The target is 50S ribosomal protein L25 from Pseudochrobactrum.

Target sequence: MSEVKTLKAVKRERAGKGSSRALRNDGQIPAVIYGDKQPALSVAIDYKTVYYLIYGGGFKSTVFNIEVDGQIIKAQPKDYQMDRVKDTPLHVDFIRVA

Starting minibinder sequence: QRLYPLKEAKRLILEYIKKKGFKFSKKDSKELDKIVNDIFSRYKKSKVKKKELLKILMQAFLKAKEVLGLEELDFDFFMRVKRYIRERLNQ

Predicted complex (target, then binder):
């Protein structure tokens, strides 16, 4: 039985390359929550938190309670991008679960 | 595509934590050995790719922090462990 974890995220406007780079410089990782016939939601998540989750084991098999503006969205990581030189996260995709 | 030896990586993480952490009693040092050995023993391969090595190192690091209550083992400390090991395995 998978352990459910809570993950804090902040809403963000959809942004181009410059905005995503600025997020990472501020210790944030851009992410998108999509699926369940709802509009895609762009968020930012703390860099250190994402790093711990990706390397701590079981990331893609974990269902998260993602807290955004005081509301909880249940979602599971679908994919993520890594900087191949630094082995640091660049972006995370979450898919909603019922 | 480069493969990294787990046995040497295990030695290096233990070495770094013991040298750069806080003062360890003999009991704490032995407990750290047990924790790290247990985590590494779960992997049957002698060499692994970089991503898998980082996962194994992080799991050992977090378990050591949790069991021994070592609050100084924070994110920045882990990044120093990572650099220490990379420098020595890339020689």
């Amino acid at each position: 039985m998978s352990e459910v974890k809570t993950l804090k995220a902040v809403k963000r406007e959809r942004a181009g390359k410059g905005s995503s780079r600025a997020l990472r410089n501020d210790g944030q990782i851009p992410a998108v929550i999509y699926g369940d016939k709802q509009p895609a939601l762009s968020v930012a998540i703390d860099y250190k938190t994402v790093y711990y989750l990706i390397y701590g084991g079981g990331f893609k098999s974990t269902v998260f309670n993602i807290e955004v503006d005081g509301q909880i969205i249940k979602a599971q990581p679908k994919d993520y991008q890594m900087d191949r030189v630094k082995d640091t996260p660049l972006h995370v995709d979450f898919i909603r679960v019922a | 595509q480069r493969l990294y030896p787990l046995k040497e990586a295990k030695r290096l993480i233990l070495e770094y934590i013991k040298k750069k952490g806080f003062k360890f009693s003999k009991k704490d040092s032995k407990e750290l050995d047990k924790i790290v050995n247990d985590i590494f023993s779960r992997y049957k391969k002698s060499k692994v790719k970089k991503k898998e090595l980082l996962k194994i190192l992080m799991q050992a690091f977090l378990k050591a922090k949790e069991v021994l209550g070592l609050e100084e083992l924070d994110f920045d400390f882990f990044m120093r462990v990572k650099r220490y090991i990379r420098e020595r395995l890339n020689q």

All structures and binding effects described here were predicted by computation, and none was measured.

## Design 1: L62F/F75P

L62F/F75P was predicted to bind far worse than the starting design, and no reliable complex could be modelled. In the starting binder, L62 on helix 3 lay against the target's Y52. F75 on helix 4 nestled among the target's Y47, K48, Y51 and Y52, and its backbone hydrogen-bonded to Y52. Proline lacks both an aromatic ring and a backbone NH, so it may have undone that arrangement, though a bulkier residue at 62 could also have interfered.

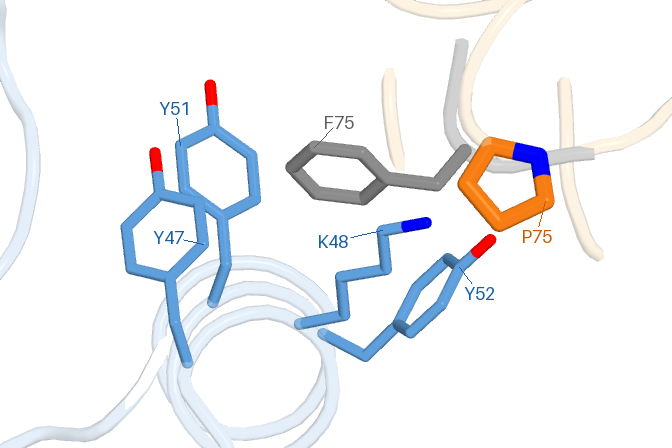
F75P, laid onto the starting design's pose, near target Y47, K48, Y51 and Y52, with the old side chain gray, the new one orange and target residues blue. Each close-up shows one of several predicted models, with close polar atoms joined by dashes; the description keeps to bonds found in a majority of the models.

## Design 2: D74L/R86K

D74L/R86K was a much poorer predicted binder than the starting design, and its position on the target was uncertain. The binder's loop residue D74 had only grazed the target's Y52, while R86 on helix 4 had brushed the target's V85. Such faint contacts do not explain the result. Aspartate just before a helix often stabilizes its first turn, so leucine may have disturbed the binder's own structure.

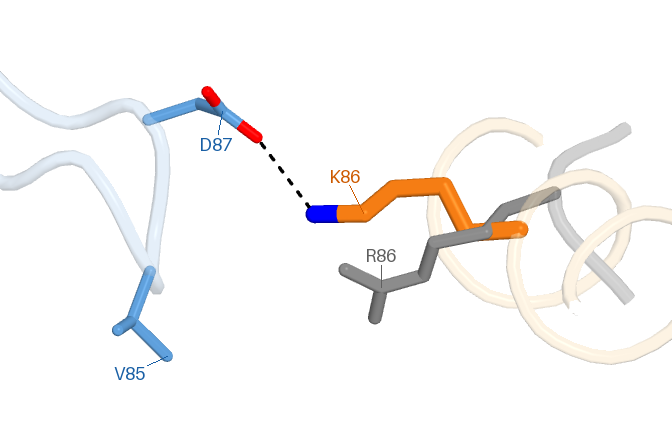
R86K beside the target's V85 and D87.

## Design 3: K51F/L54I

K51F/L54I brought a large predicted gain over the starting design. On binder helix 3, K51 had hydrogen-bonded to the target's Y80, whereas F51 packed against the target's I54, Y55 and Y80. The binder's new I54 kept leucine's contacts with target Y55 and D87, and its K50 gained a hydrogen bond to the backbone of target R84.

An aromatic ring plausibly suited this hydrophobic patch better than a charged lysine, although neither substitution was tested alone. Both were carried forward, making this the best design so far.

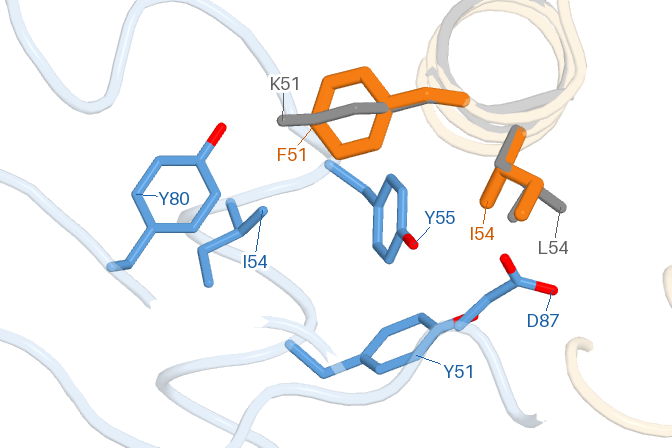
K51F/L54I with the target's Y51, I54, Y55, Y80 and D87.

## Design 4: I54M/F75L

Against design 3, I54M/F75L was a large predicted loss. The binder's M54 still met the target's Y55 but no longer packed against D87. L75 kept all of phenylalanine's partners, including the backbone hydrogen bond to target Y52. Leucine may have filled that tyrosine-rich site less well than a flat ring, or the loss may have come from position 54.

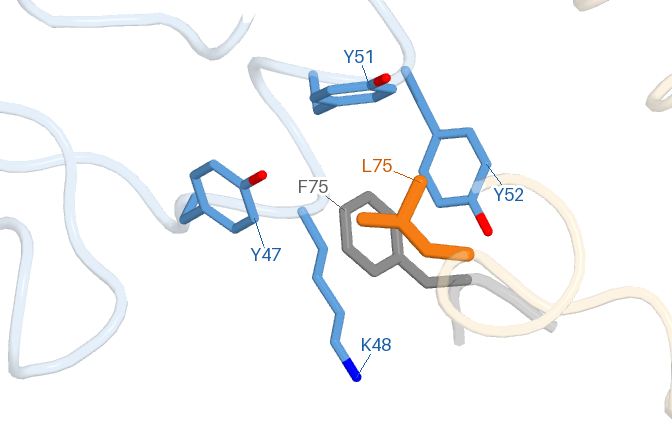
F75L among the target's Y47, K48, Y51 and Y52.

## Design 5: K50T/D74L

K50T/D74L was predicted to bind much worse than design 3 and yielded no trustworthy complex. The binder's K50 had packed against the target's D87, formed a salt bridge with it and hydrogen-bonded to the backbone of target R84. Short, neutral threonine cannot make that salt bridge. However, D74L was also part of design 2, so the lysine's share of the loss remained unclear.

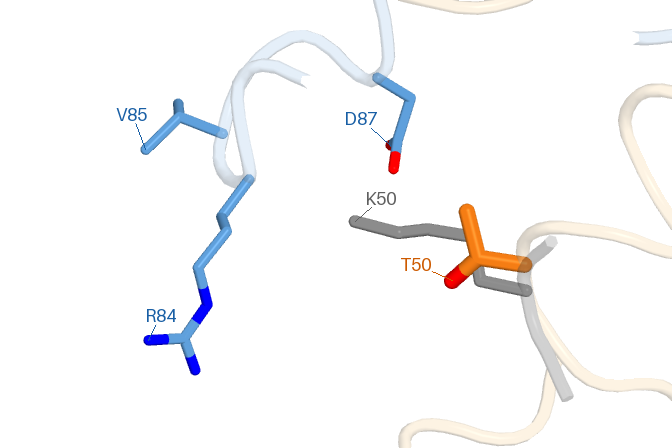
K50T near the target's R84, V85 and D87.

## Design 6: I54F/Q59E

I54F/Q59E made a far poorer predicted binder than design 3. The binder's F54 still packed against target Y55 and D87, while E59 gave up glutamine's light touch on target Y55, G56 and G57.

Elsewhere, binder M58 lost target Y55, and the hydrogen bonds from binder K50 to target R84 and binder F75 to target Y52 disappeared. New bonds from binder K82 to the backbone of target K86 and D87 apparently did not compensate. The scattered changes suggest that the helices sat differently on the target.

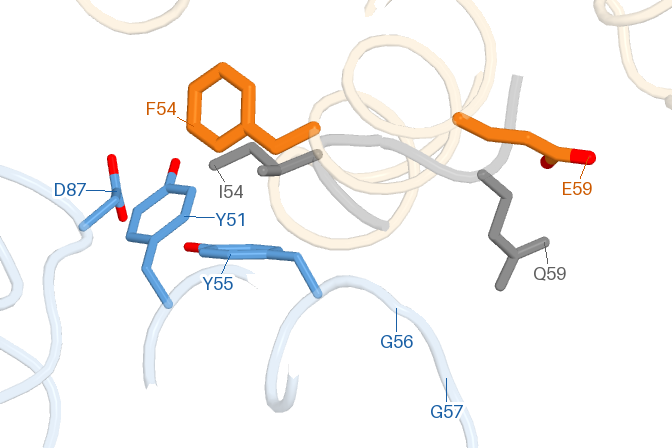
I54F/Q59E with the target's Y51, Y55, G56, G57 and D87.

## Design 7: Q59A/F75Y

Q59A/F75Y produced a large predicted loss relative to design 3. The binder's Y75 retained phenylalanine's contacts and added a hydrogen bond to the target's Y47. A59 had no lasting contact, and binder K50 lost its bond to the target's R84 backbone. Partly burying a hydroxyl can cost more than its hydrogen bond repays, but these contacts did not clearly account for so large a drop.

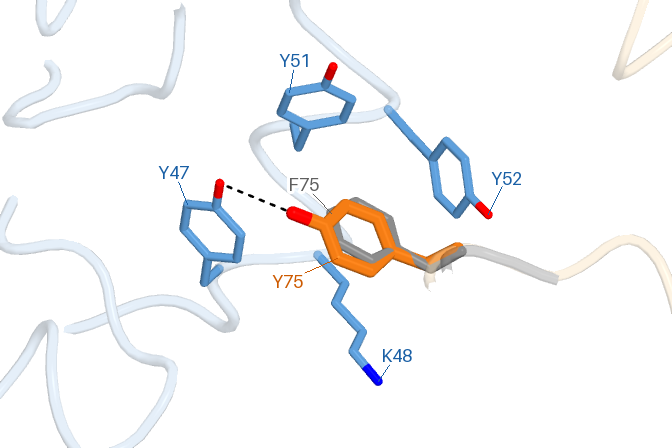
F75Y among the target's Y47, K48, Y51 and Y52.

## Design 8: I54M/M58L

I54M/M58L was predicted to bind far worse than design 3. The binder's M58 had stretched across the target's Y51, Y52 and Y55, but the shorter, branched L58 missed Y51. M54 again let go of target D87, and the K50 and F75 hydrogen bonds lost in design 6 were absent here too. Methionine's flexible reach may suit the tyrosines around position 58, although I54M could have been responsible instead.

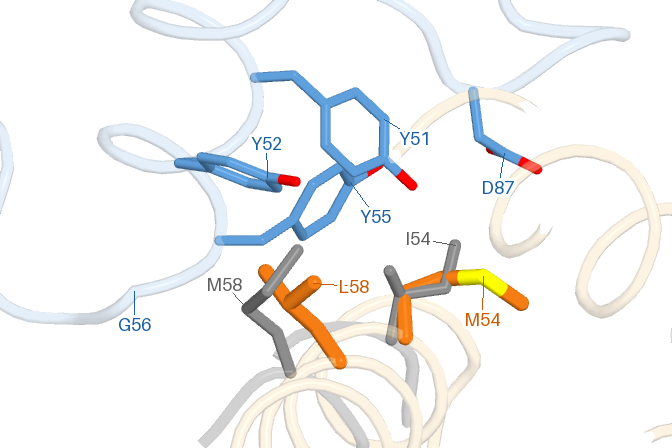
I54M/M58L with the target's Y51, Y52, Y55, G56 and D87.

## Design 9: K55R/F78I

With K55R/F78I, the binder was predicted to bind much worse than design 3. Its K55 had lain against the target's Y55, whereas R55 only skimmed target I54, Y55 and G57. On helix 4, F78 had packed against the target's Y51, but I78 merely grazed Y52. Each substitution thus gave up packing on a tyrosine. Arginine preserved the charge at 55, which suggests that lysine's fit mattered there.

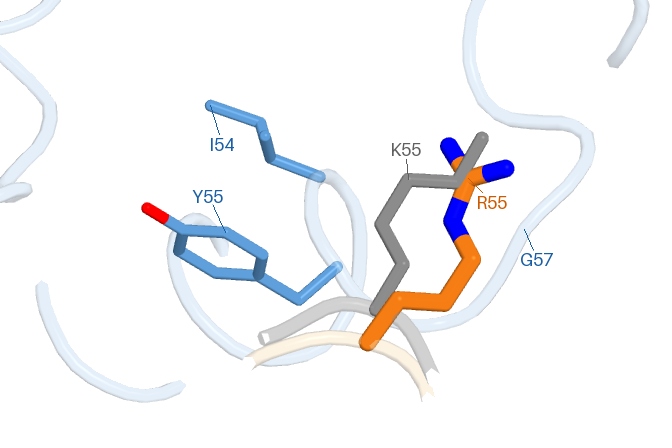
K55R near the target's I54, Y55 and G57.

## Design 10: F75V/F78Y

F75V/F78Y was a much poorer predicted binder than design 3, with no dependable placement on the target. Both of the binder's phenylalanines had rested on the target's Y51, with F75 also covering Y47, K48 and Y52. Valine offers much less surface and is less favorable in a helix, while tyrosine adds a polar group that needs a partner. Either could have unsettled helix 4.

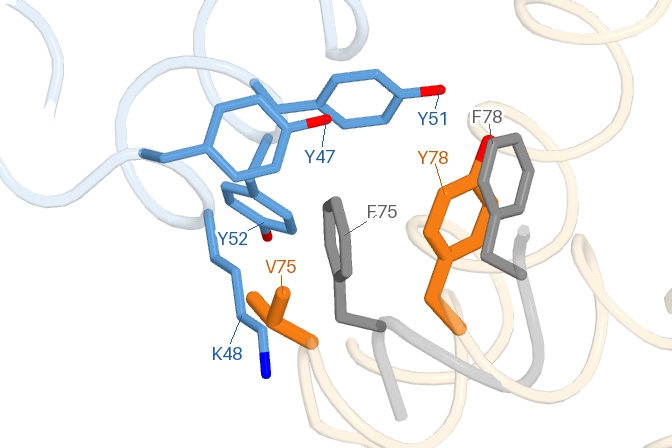
F75V/F78Y with the target's Y47, K48, Y51 and Y52.

## Design 11: Q59Y/F78I

Compared with design 3, Q59Y/F78I was a large predicted loss. Despite its size, the binder's Y59 found no stable partner, and binder M58 slipped off the target's Y55. As in design 9, I78 lost the packing on target Y51 and only brushed Y52. The repetition suggests that isoleucine could not stand in for the ring at 78, though it was never tried alone.

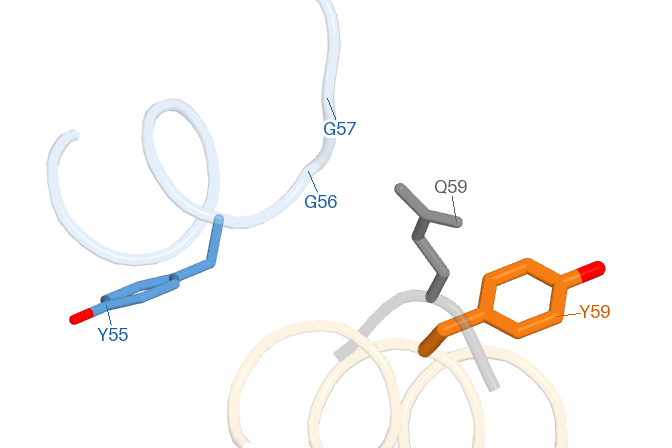
Q59Y near the target's Y55, G56 and G57.

## Design 12: I54W/Q59N

I54W/Q59N was predicted to bind about as well as design 3, which remained the best design so far. The binder's W54 kept the packing on target Y55 and D87 and added a hydrogen bond to D87, while N59 made no persistent contact. Binder K82 bonded to the backbone of target K86 and D87, and binder F75 lost its backbone bond to target Y52.

Position 54 evidently had room for a large ring. Tryptophan's NH, which phenylalanine lacks, may explain the contrast with design 6, but the residue at 59 differed too.

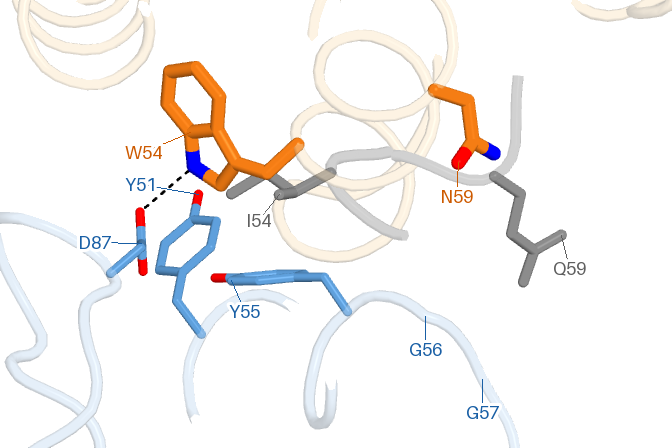
I54W/Q59N with the target's Y51, Y55, G56, G57 and D87.

## Design 13: F51N/M79F

F51N/M79F was predicted to bind far worse than design 3. The binder's small, polar N51 abandoned the packing on target I54, Y55 and Y80, retaining only glancing contact with Y55 and D87. Binder K50 also lost its bond to target R84. On helix 4, F79 packed against the target's Y51 as methionine had, so the missing ring at binder position 51 seems the likelier cause.

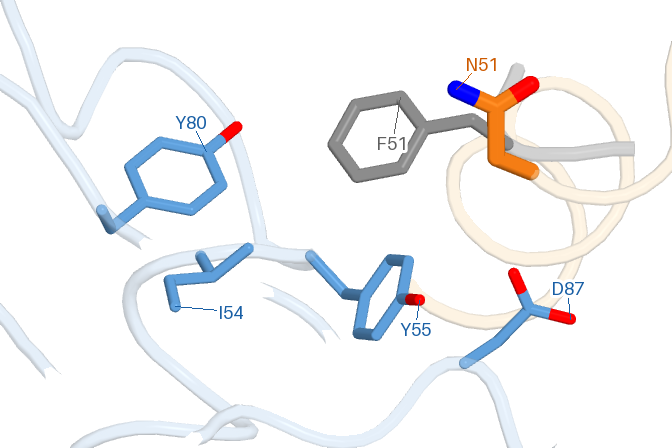
F51N near the target's I54, Y55, Y80 and D87.

## Design 14: M79Q/I85V

M79Q/I85V was a better predicted binder than design 3. Where the binder's M79 had packed against the target's Y51, Q79 hydrogen-bonded to it. Neither isoleucine nor valine at binder position 85 held any steady contact with the target. Glutamine is close to methionine in length and its amide can pair with a tyrosine hydroxyl, a plausible source of the gain, though an indirect effect of V85 was possible.

Both substitutions were carried forward in the new best design so far. In its model, binder F51 also reached target M82, and binder R86 formed a salt bridge with target D87.

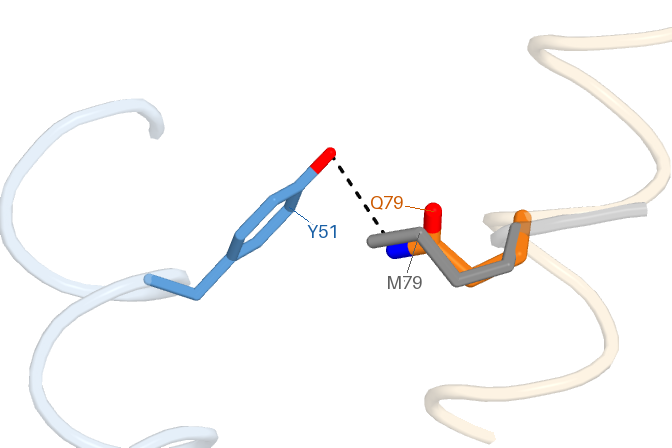
M79Q beside the target's Y51.

## Design 15: F51E/I54E

F51E/I54E gave a large predicted loss against design 14, and the complex could not be modelled with confidence. The binder's F51 had covered target I54, Y55, Y80 and M82, while the binder's I54 had met target Y55 and D87. Glutamates would bring negative charge to a largely hydrophobic patch and close to D87, where burial and repulsion were probably both costly.

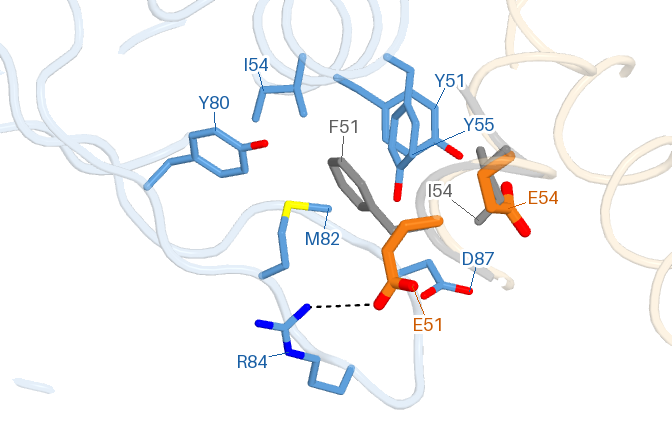
F51E/I54E with the target's Y51, I54, Y55, Y80, M82, R84 and D87.

## Design 16: L62V/R86Y

L62V/R86Y was predicted to bind worse than design 14. The binder's V62 still packed against the target's Y52, but Y86 lost arginine's salt bridge to target D87 and found no lasting replacement. Binder K50's bond to target R84 and binder F51's packing on target Y80 also vanished. Removing the positive charge may have loosened this end of the interface, though the smaller valine could have contributed.

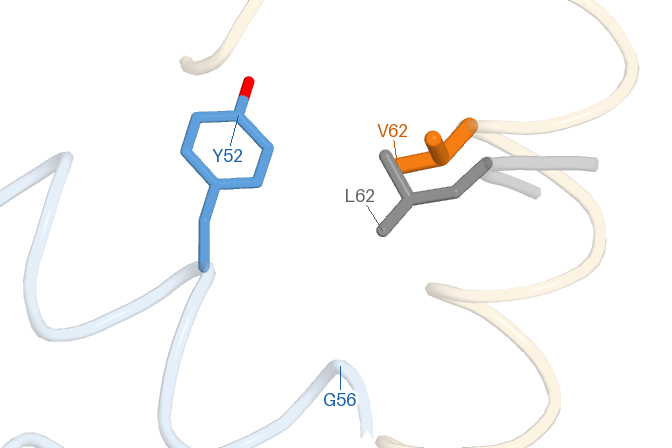
L62V near the target's Y52 and G56.

## Design 17: F51I/I54S

F51I/I54S was a far poorer predicted binder than design 14 and had no convincing bound arrangement. Isoleucine kept binder position 51 hydrophobic, but lacked the broad ring that had spanned target I54, Y55, Y80 and M82. Serine at binder position 54 offered little to pack against target Y55 and D87. Together, they probably left this patch underfilled.

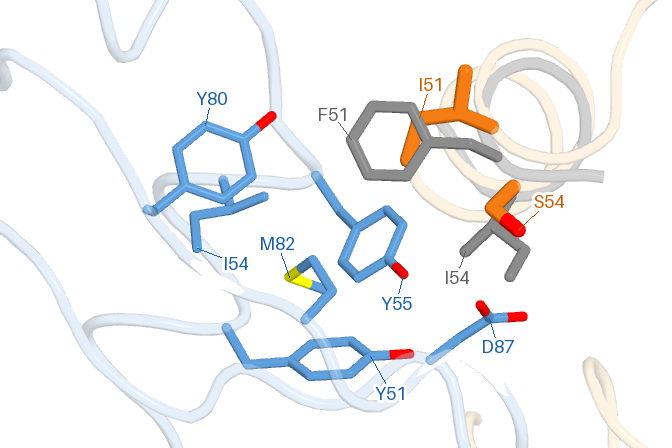
F51I/I54S with the target's Y51, I54, Y55, Y80, M82 and D87.

## Design 18: L14I/N37D

L14I/N37D left predicted binding essentially unchanged from design 14 and was not carried forward. Binder positions 14 and 37 lay on helices 1 and 2, and neither consistently touched the target before or after. Conservative substitutions away from the binding face appeared to be tolerated.

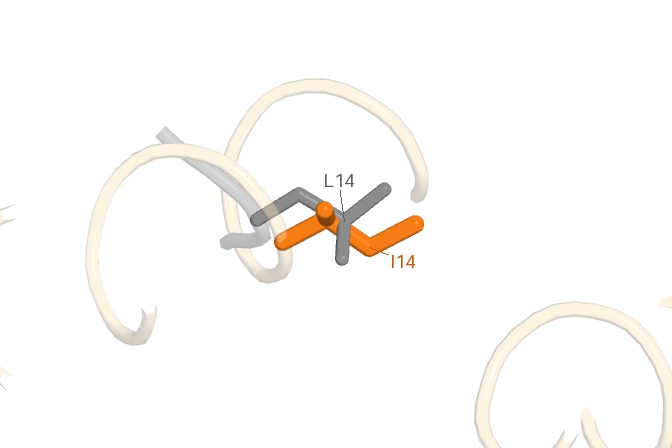
L14I, with no target residue close enough to be drawn.

## Design 19: Q59L/R86H

Q59L/R86H was a predicted loss relative to design 14. The binder's L59 dropped the faint contacts with target Y55, G56 and G57, and the shorter, mostly neutral H86 lost the salt bridge to target D87. Binder K50's bond to target R84, F51's packing on target Y80 and F75's backbone bond to target Y52 went as well. The resemblance to design 16 points toward a role for the arginine, without isolating it.

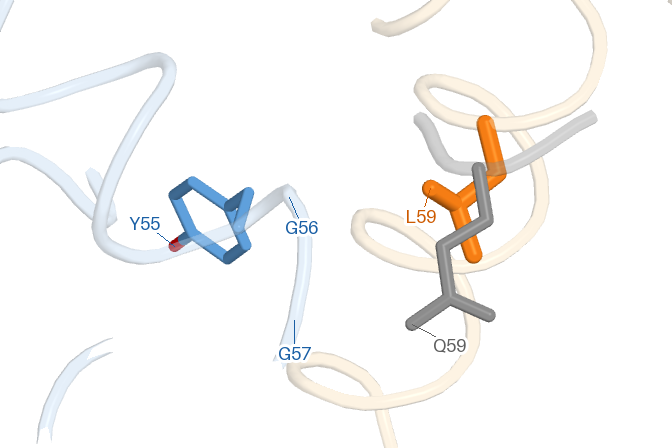
Q59L near the target's Y55, G56 and G57.

## What this target wants from a binder

The best design overall was design 14, which carried K51F/L54I/M79Q/I85V and was predicted to bind far better than the starting design.

Final sequence: QRLYPLKEAKRLILEYIKKKGFKFSKKDSKELDKIVNDIFSRYKKSKVKKFELIKILMQAFLKAKEVLGLEELDFDFFQRVKRYVRERLNQ

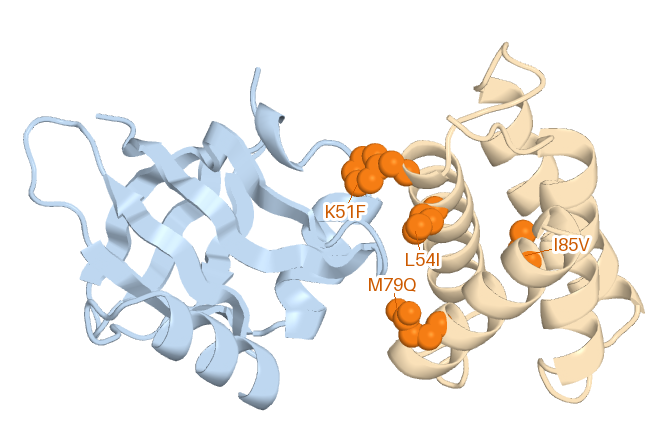
The final complex, with the target pale blue, the binder pale orange and side chains that differ from the start as orange spheres.

The predictions favor covering the target's helical tyrosines, Y47, Y51, Y52 and Y55, with hydrophobic side chains from binder helices 3 and 4. That means phenylalanine at binder positions 51, 75 and 78, methionine at 58 and leucine at 62. Binder position 54 suits isoleucine, or possibly tryptophan, packing against both target Y55 and D87.

Around that core, the models favor binder K50 and R86 pairing with target D87, binder K55 lying against target Y55, and binder Q79 and K82 hydrogen-bonding to target Y51.

They disfavor small or polar residues at binder positions 51 and 54, methionine at 54, any tested replacement of the interface phenylalanines, leucine in place of loop residue D74, and loss of positive charge near target D87. Because every substitution came paired with another, these preferences are inferences about individual positions.